How does a binder grip a surface where acidic and basic side chains lie close to greasy ones? Charges need partners to make up for the water they lose, while nonpolar groups need a close fit. That is the problem posed by this site on peptidase inhibitor I78 from Erythrobacteraceae, and the binder here is a nanobody of 124 residues.

Target sequence: MRIPILTSLALPLAACAGNAEPAETPADRMRQLTGGMCDADAVQNYLGRQANDEIGEEIVEKSGATILRWGPPYSNWTMDYRSNRVNVRYDAAMTITEITCG

Starting nanobody: QVQLVESGGGLVQTGDSLRLSCAASGRTYSLQAMGWFRQAPGKERELVAAIGLIFGSTYYADFAKGRFTISRDNAKNMLYLRMSSLKPEDTAVYYCAASKDYYYGFRAEDVDYWGQGTQVTVSS

The two are predicted to dock like this:
Amino acid sequence: MRIPILTSLALPLAACAGNAEPAETPADRMRQLTGGMCDADAVQNYLGRQANDEIGEEIVEKSGATILRWGPPYSNWTMDYRSNRVNVRYDAAMTITEITCG
Amino acid sequence: QVQLVESGGGLVQTGDSLRLSCAASGRTYSLQAMGWFRQAPGKERELVAAIGLIFGSTYYADFAKGRFTISRDNAKNMLYLRMSSLKPEDTAVYYCAASKDYYYGFRAEDVDYWGQGTQVTVSS
Repeated sequence: MRIPILTSLALPLAACAGNAEPAETPADRMRQLTGGMCDADAVQNYLGRQANDEIGEEIVEKSGATILRWGPPYSNWTMDYRSNRVNVRYDAAMTITEITCG
Repeated sequence: QVQLVESGGGLVQTGDSLRLSCAASGRTYSLQAMGWFRQAPGKERELVAAIGLIFGSTYYADFAKGRFTISRDNAKNMLYLRMSSLKPEDTAVYYCAASKDYYYGFRAEDVDYWGQGTQVTVSS
């Protein structure tokens, strides 16, 4: 006579899964999209901007690089070359002054 | 020219906390990033957490977010990983890592210096 309303839709879903996965970092994603080769011409619009980690991440992403090397004022780098690296120098005012690959 | 020595691993129970330490020595001024990786038997080494040494930003793998905290003490050249709410799946050898390059999302192939590793075992 009475019909119980079975609206209990629990949502079972799934316990999913898991995590699986080790992070797919932004640099990993860019490597998948670009092959990891740095294109400094694509990021020269960042000259004059303030150096910080957020801008650095944008530069890595848009240059197609997978790693970045900061060049603080008056610092020197090793002479090694990496085709997947973008180099970003900044001056004492934190202004980005040079962006190159290698 | 940089040496990394981990400590603080051991056997703990599910739900416990543990703090790993990494002492860095040598020419540490050249470093731009440090982090922790882990490797469980039969698995590839994976990033746990990283910290940039220039501007201080941190990155965490998804499994670590909310449970693990990376930090550093520059005066002592120490890197730490505080792990809480540990689970059996956190069982692994944990490695301190450092690089002369900064890397958003710090990958194993970008590492210039590795520690020898410290075992963490989390029992049920």

All the structures and binding effects that follow come from computation rather than measurement. Residues are numbered sequentially along each chain, not by an antibody scheme. Each step mutates the nanobody and is compared with the best design so far, and mutations carry forward only when they beat it.

Step 1. What happens with F55Q+G56N, neighbouring mutations in CDR2?

Result: Predicted binding is far weaker, with no reliable pose. The binder's F55 originally lies against the target's A51, N52, D53, W70, Y90 and M94, while its G56 only grazes target D53. Polar glutamine may suit that partly greasy patch badly, though replacing the flexible glycine could also matter.

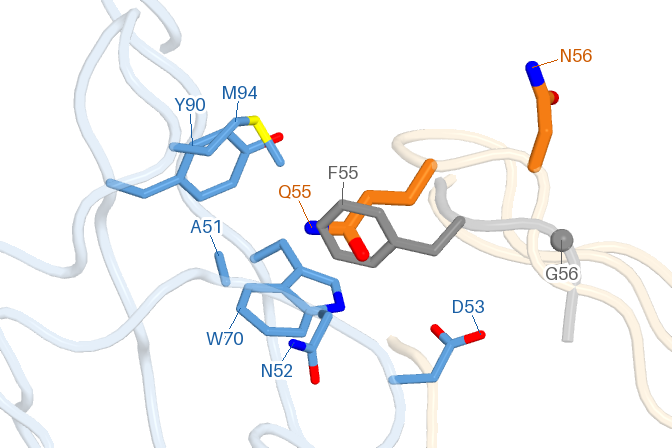
F55Q+G56N beside target A51, N52, D53, W70, Y90 and M94, with old side chains gray, new ones orange and target residues blue. Throughout, dashed lines are the polar contacts of just the one model drawn; a bond that most other predictions lack is treated as absent in the text.

Step 2. How does Q32Y fare in CDR1?

Result: The mutation is predicted to impair binding severely. Q32 rests on the target's W70 and hydrogen bonds to its backbone. The variant cannot be placed with confidence, but a rigid ring probably struggles to reproduce the slim amide's fit.

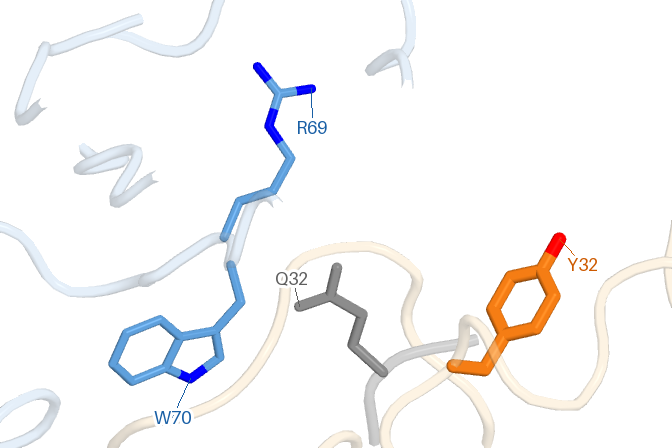
Q32Y with target R69 and W70.

Step 3. What about F55V in CDR2, together with D101L+Y104E+E109I in CDR3?

Result: This is a much poorer predicted binder, lacking a dependable pose. Valine shrinks the side chain at 55, and leucine cannot make D101's salt bridges to target R82 and R85. Glutamate puts negative charge where Y104 touches the target's acidic D53 and E57. Any of these could be costly, whereas E109 has no steady contact to lose.

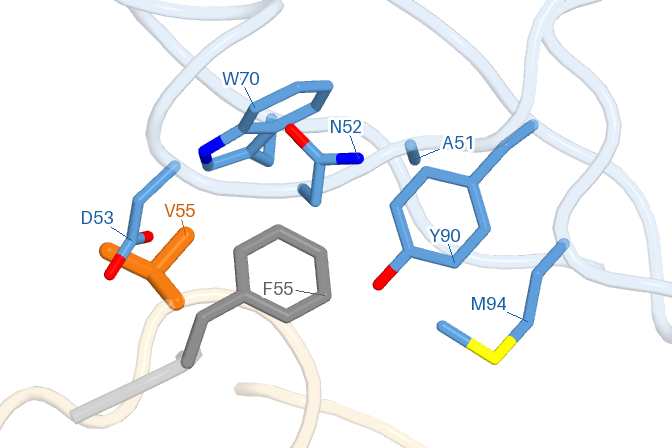
F55V with target A51, N52, D53, W70, Y90 and M94.

Step 4. Where does F55L+Y102D+G105H+R107G lead?

Result: Predicted binding is weaker, and the pose shifts. L55 still touches target N52, D53 and W70 but misses A51, Y90 and M94. In CDR3, D102 keeps the backbone hydrogen bond to target L68 and adds a hydrogen bond to W70, yet it stops packing on L68 and brings like charge near D53. H105 makes no lasting contact, and G107 drops the arginine's contact with target R31. Thinner packing and repulsion are both plausible causes.

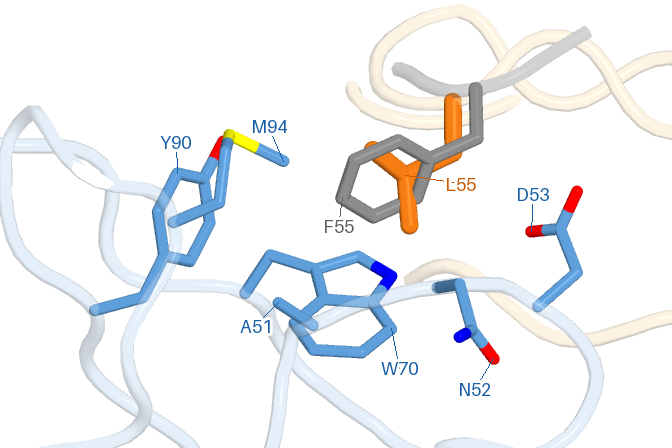
F55L with target A51, N52, D53, W70, Y90 and M94.

Step 5. What does Y104K do on its own?

Result: It is predicted to improve binding, and this becomes the best design so far. The tyrosine lies against target D53 and E57, while the lysine, in a shifted pose, touches E57. No salt bridge appears, but a positive charge plausibly suits this acidic stretch of helix.

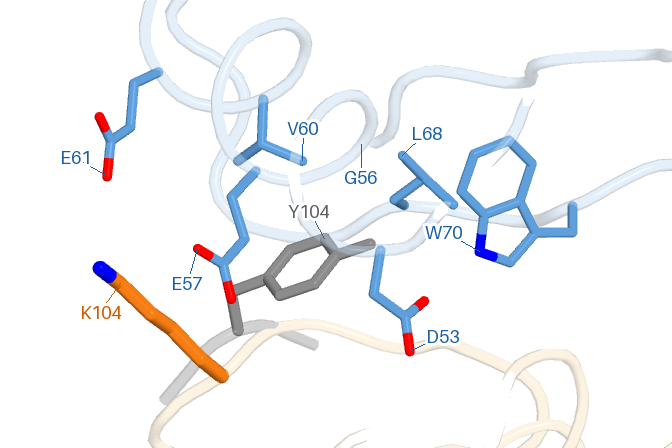
Y104K with target D53, G56, E57, V60, E61, L68 and W70.

Step 6. How does the interface respond to I54L in CDR2?

Result: The variant is less likely to bind, by the model. Leucine keeps isoleucine's contact with target W70 and also reaches P72, so the contacts do not explain the decline. Perhaps isoleucine's branching near the backbone suits the loop better.

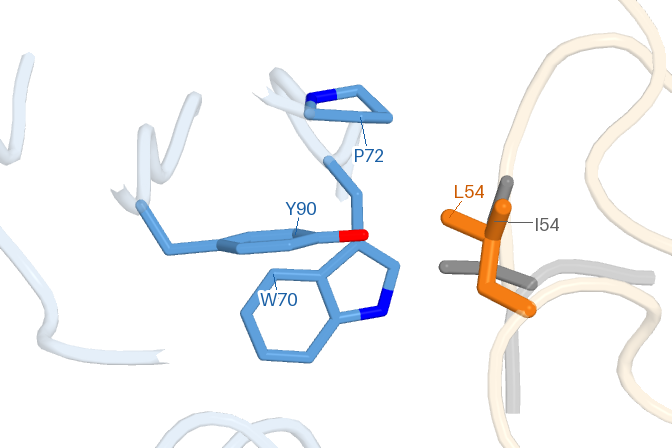
I54L with target W70, P72 and Y90.

Step 7. What follows from K104Y+R107K?

Result: The pair makes a poorer predicted binder. The restored tyrosine hydrogen bonds to the backbone of target D53 and touches target G56, E57 and V60, and the binder's K100 picks up target T78. However, the positive charge at 104 is gone, and K107 lacks the arginine's contacts in this pose, a hydrogen bond to the backbone of target L33 and packing on T66. Step 5 suggests that removing the lysine contributes.

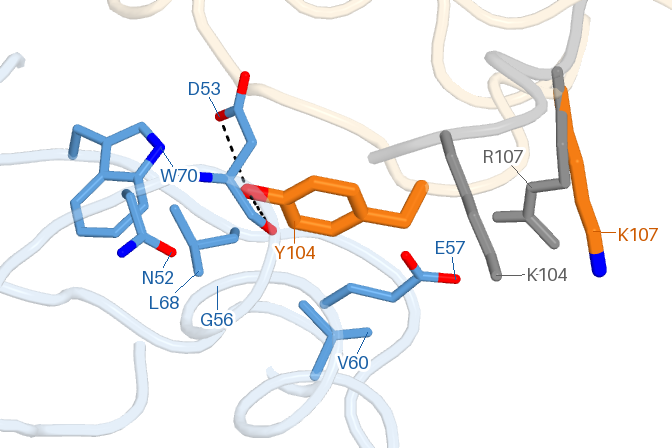
K104Y+R107K with target N52, D53, G56, E57, V60, L68 and W70.

Step 8. And F55H+Y102I?

Result: Predicted binding is much weaker, and no convincing pose emerges. Histidine offers a smaller, more polar ring to the patch around target W70. Isoleucine replaces a tyrosine that now lies against target D53 and pairs its backbone with L68. Their effects cannot be separated.

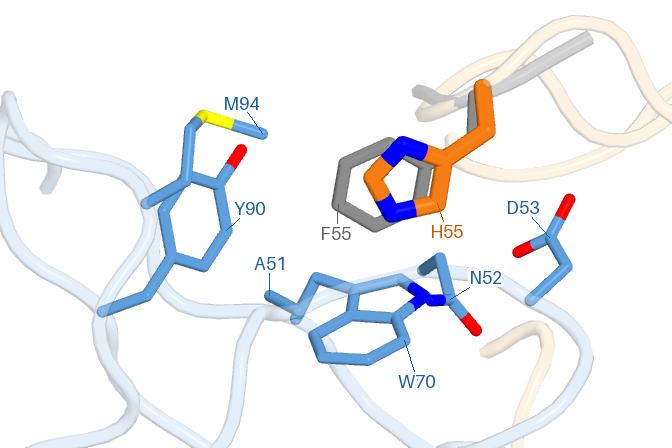
F55H, laid onto the earlier design's pose, with target A51, N52, D53, W70, Y90 and M94.

Step 9. What does tryptophan do in CDR1, as Q32W?

Result: By the model, the nanobody is far less likely to bind, and its placement is uncertain. Q32 now nestles against target R69 and W70, still hydrogen bonding to the W70 backbone. Taken with Q32Y, this suggests that large rings fit poorly where the amide sits.

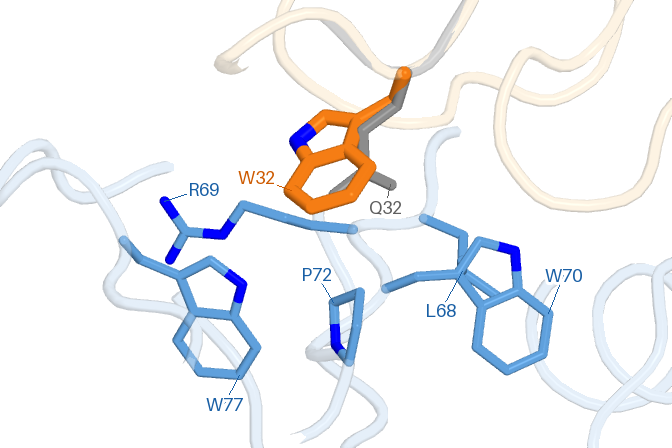
Q32W, laid onto the earlier design's pose, with target L68, R69, W70, P72 and W77.

Step 10. How does D101E+Y103S play out in CDR3?

Result: Predicted binding is stronger, and both mutations carry forward. E101 keeps the salt bridges to target R82 and R85 and the contact with I67, while adding packing against L68 and R85. S103 still touches target I67 but gives up the tyrosine's contact with V60. The longer acid may reach the arginines more comfortably, although neither mutation is tested alone.

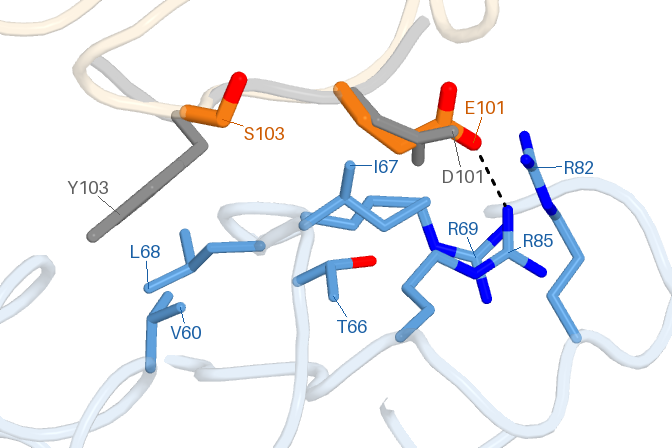
D101E+Y103S with target V60, T66, I67, L68, R69, R82 and R85.

Step 11. What is the effect of R107P?

Result: Predicted binding is essentially unchanged, so the arginine stays. By now it only brushes target T66, and proline makes no steady contact. Elsewhere, the binder's Y102 gains target E57 and its S103 loses target I67. The arginine seems to contribute little in this design.

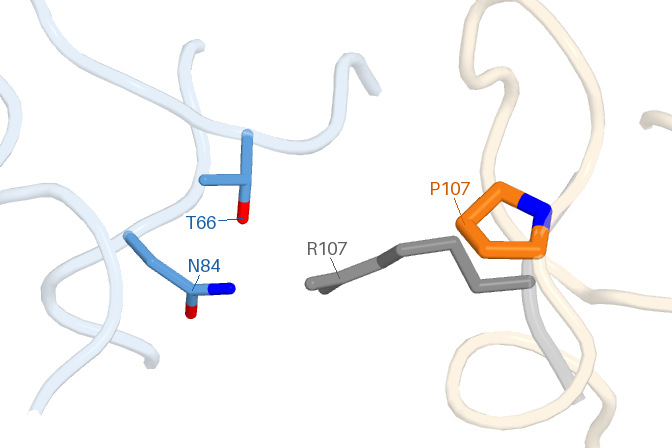
R107P with target T66 and N84.

Step 12. What comes of F55I+K104Y?

Result: The combination is predicted to impair binding greatly, leaving no trustworthy pose. Isoleucine is greasy but lacks the flat face that F55 presents to the patch around target W70, Y90 and M94. Tyrosine also removes the positive charge beside target E57, so the two may share the cost.

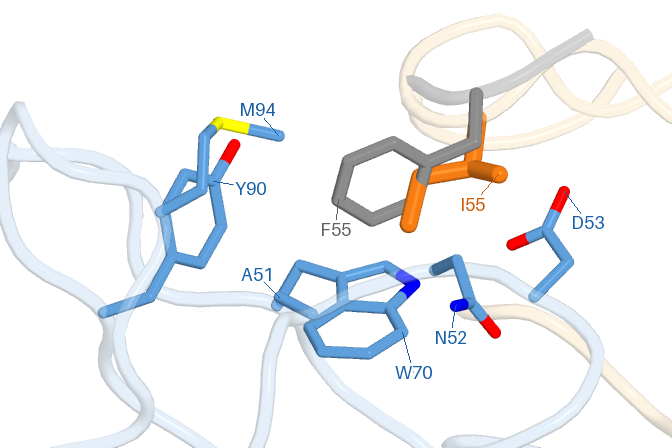
F55I, laid onto the earlier design's pose, with target A51, N52, D53, W70, Y90 and M94.

Step 13. What about a different pairing, F55I+D110Q?

Result: This too is a far poorer predicted binder without a settled pose. K104 is intact, and glutamine replaces a CDR3 aspartate that touches target I67. F55I is common to both steps and is the likelier cause, though it is never isolated.

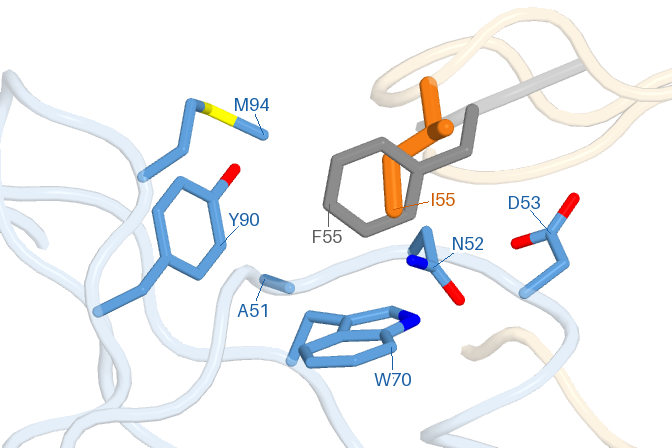
F55I with target A51, N52, D53, W70, Y90 and M94.

Step 14. How does Y29S+L53A+R107K+D110L, spread over all three CDRs, compare?

Result: Predicted binding weakens. Binder positions 29 and 53 have no regular target contact before or after, K107 loses a glancing touch on target T66, and L110 meets target I67 as the aspartate did. The binder's Y102 gains target E57, but its E101 and S103 slip off target L68 and I67, respectively. The loops may have changed shape subtly, but no single cause stands out.

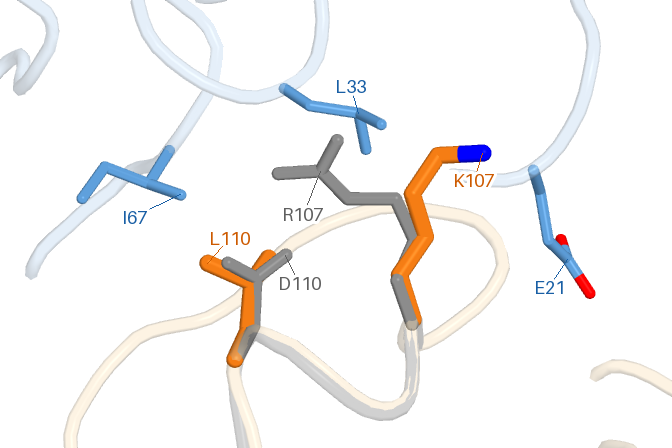
D110L+R107K, with the old binder laid onto the new pose, beside target E21, L33 and I67.

Step 15. What do we get from F55Y+G56L?

Result: The design is much less likely to bind, by the model, which finds no firm pose. Tyrosine adds a hydroxyl to the ring that meets target W70, Y90 and M94, and leucine adds bulk beside target D53. Either a buried polar group or a crowded CDR2 turn could be responsible.

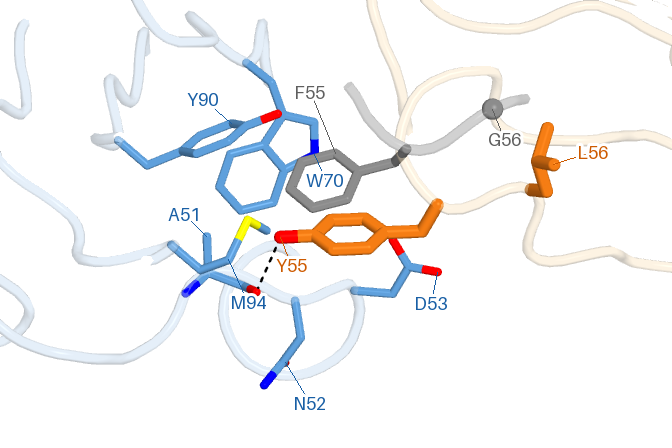
F55Y+G56L with target A51, N52, D53, W70, Y90 and M94.

Step 16. What happens with S57R in CDR2 plus S103I in CDR3?

Result: Predicted binding is far weaker, despite some attractive contacts. R57 forms a salt bridge with target E57, the binder's Y59 hydrogen bonds to that same glutamate, and I103 still touches target I67. R57 also keeps the backbone hydrogen bond to target D53, but the one from the serine side chain is lost. Binder Y102 trades packing on target D53 for L68, and binder E101 approaches the like charge of target D80. These changes may outweigh the new salt bridge, though they hardly account for so large a drop.

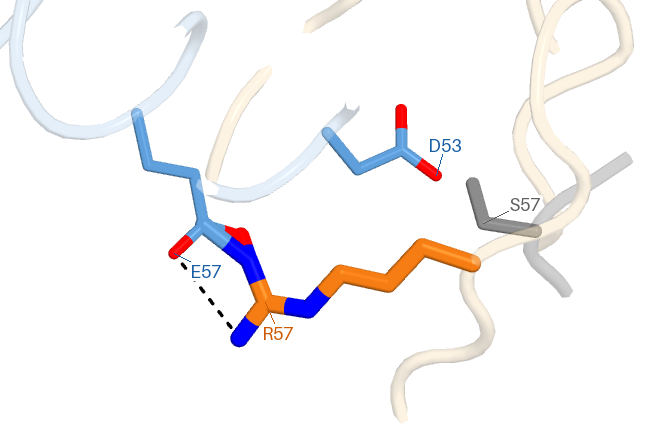
S57R with target D53 and E57.

Step 17. How does F55W do by itself?

Result: It is predicted to impair binding. Tryptophan touches the same target residues as phenylalanine, but the binder's S57 loses its backbone hydrogen bond to target D53, Y102 comes off D53, and K104 comes off E57. Binder E101 also nears the acidic target D80. The larger ring seems to fit at its neighbours' expense.

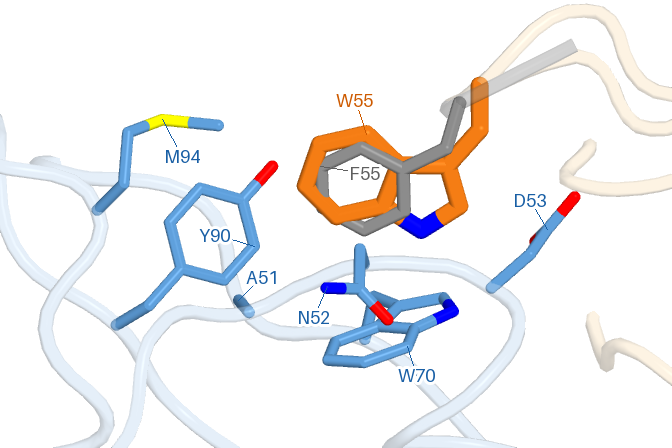
F55W with target A51, N52, D53, W70, Y90 and M94.

Step 18. Where does A33S+R107P+A108E+D110Y take the design?

Result: This is a better predicted binder, and all four mutations are kept. Y110 retains the contact with target I67 and adds both packing and a hydrogen bond to T66. The binder's S33, P107 and E108 make no steady contacts, while its Y102 gains target E57 and S103 loses target I67. R107P was neutral alone, so the tyrosine is the most plausible contributor, but indirect help from the others remains possible.

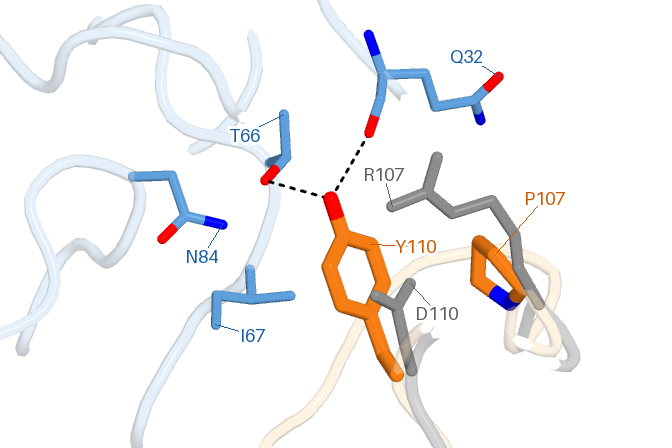
D110Y+R107P, with the old binder laid onto the new pose, beside target Q32, T66, I67 and N84.

Step 19. What does I54V+G56A+S57G+Y102K do?

Result: Predicted binding is weaker. V54 still touches target W70 and A56 still grazes D53, but G57 holds D53 only through its backbone. K102 keeps the backbone pairing with target L68 and forms a salt bridge to D53, while giving up the tyrosine's packing on D53 and E57 and its hydrogen bond to E57. Binder K104 also leaves target E57. The new charge pair apparently cannot offset the combined losses.

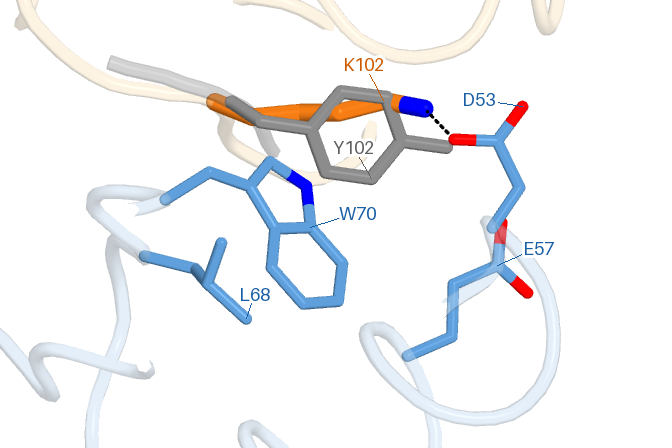
Y102K with target D53, E57, L68 and W70.

The best design overall comes from step 18 and carries A33S+D101E+Y103S+Y104K+R107P+A108E+D110Y. Its predicted binding is far stronger than that of the starting nanobody, and its interface is modelled with confidence.

Final nanobody: QVQLVESGGGLVQTGDSLRLSCAASGRTYSLQSMGWFRQAPGKERELVAAIGLIFGSTYYADFAKGRFTISRDNAKNMLYLRMSSLKPEDTAVYYCAASKEYSKGFPEEYVDYWGQGTQVTVSS

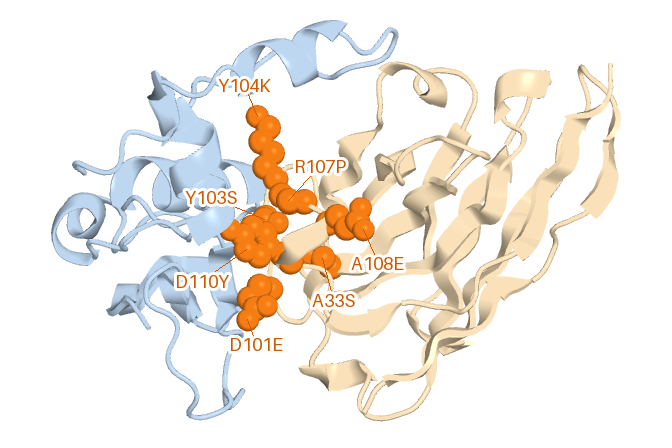
The whole final complex, with the target pale blue, the binder pale orange and side chains that differ from the start as orange spheres.

So what does this target want? Around its W70, the predictions favor the binder's original side chains: a slim, hydrogen-bonding glutamine at 32, isoleucine at 54, and phenylalanine at 55, whose ring also reaches target Y90 and M94. Every design that replaces F55 is a poorer predicted binder, although only tryptophan is tested alone.

Along the target's acidic helix, they favor a small hydroxyl at binder 57 for D53, and lysine at 104 beside E57. Tyrosine at binder 102 lies against both acids while its backbone pairs with target L68. The target's R82 and R85 are best served by an acid at binder 101, with glutamate favored in combination with S103. Its T66 and I67 appear to suit a tyrosine at 110, which can both pack and hydrogen bond.

The predictions argue against large rings at binder 32 and, less directly, against replacing its G56 or placing acids near target D53 and E57. They also caution against trading existing packing and hydrogen bonds for a new salt bridge.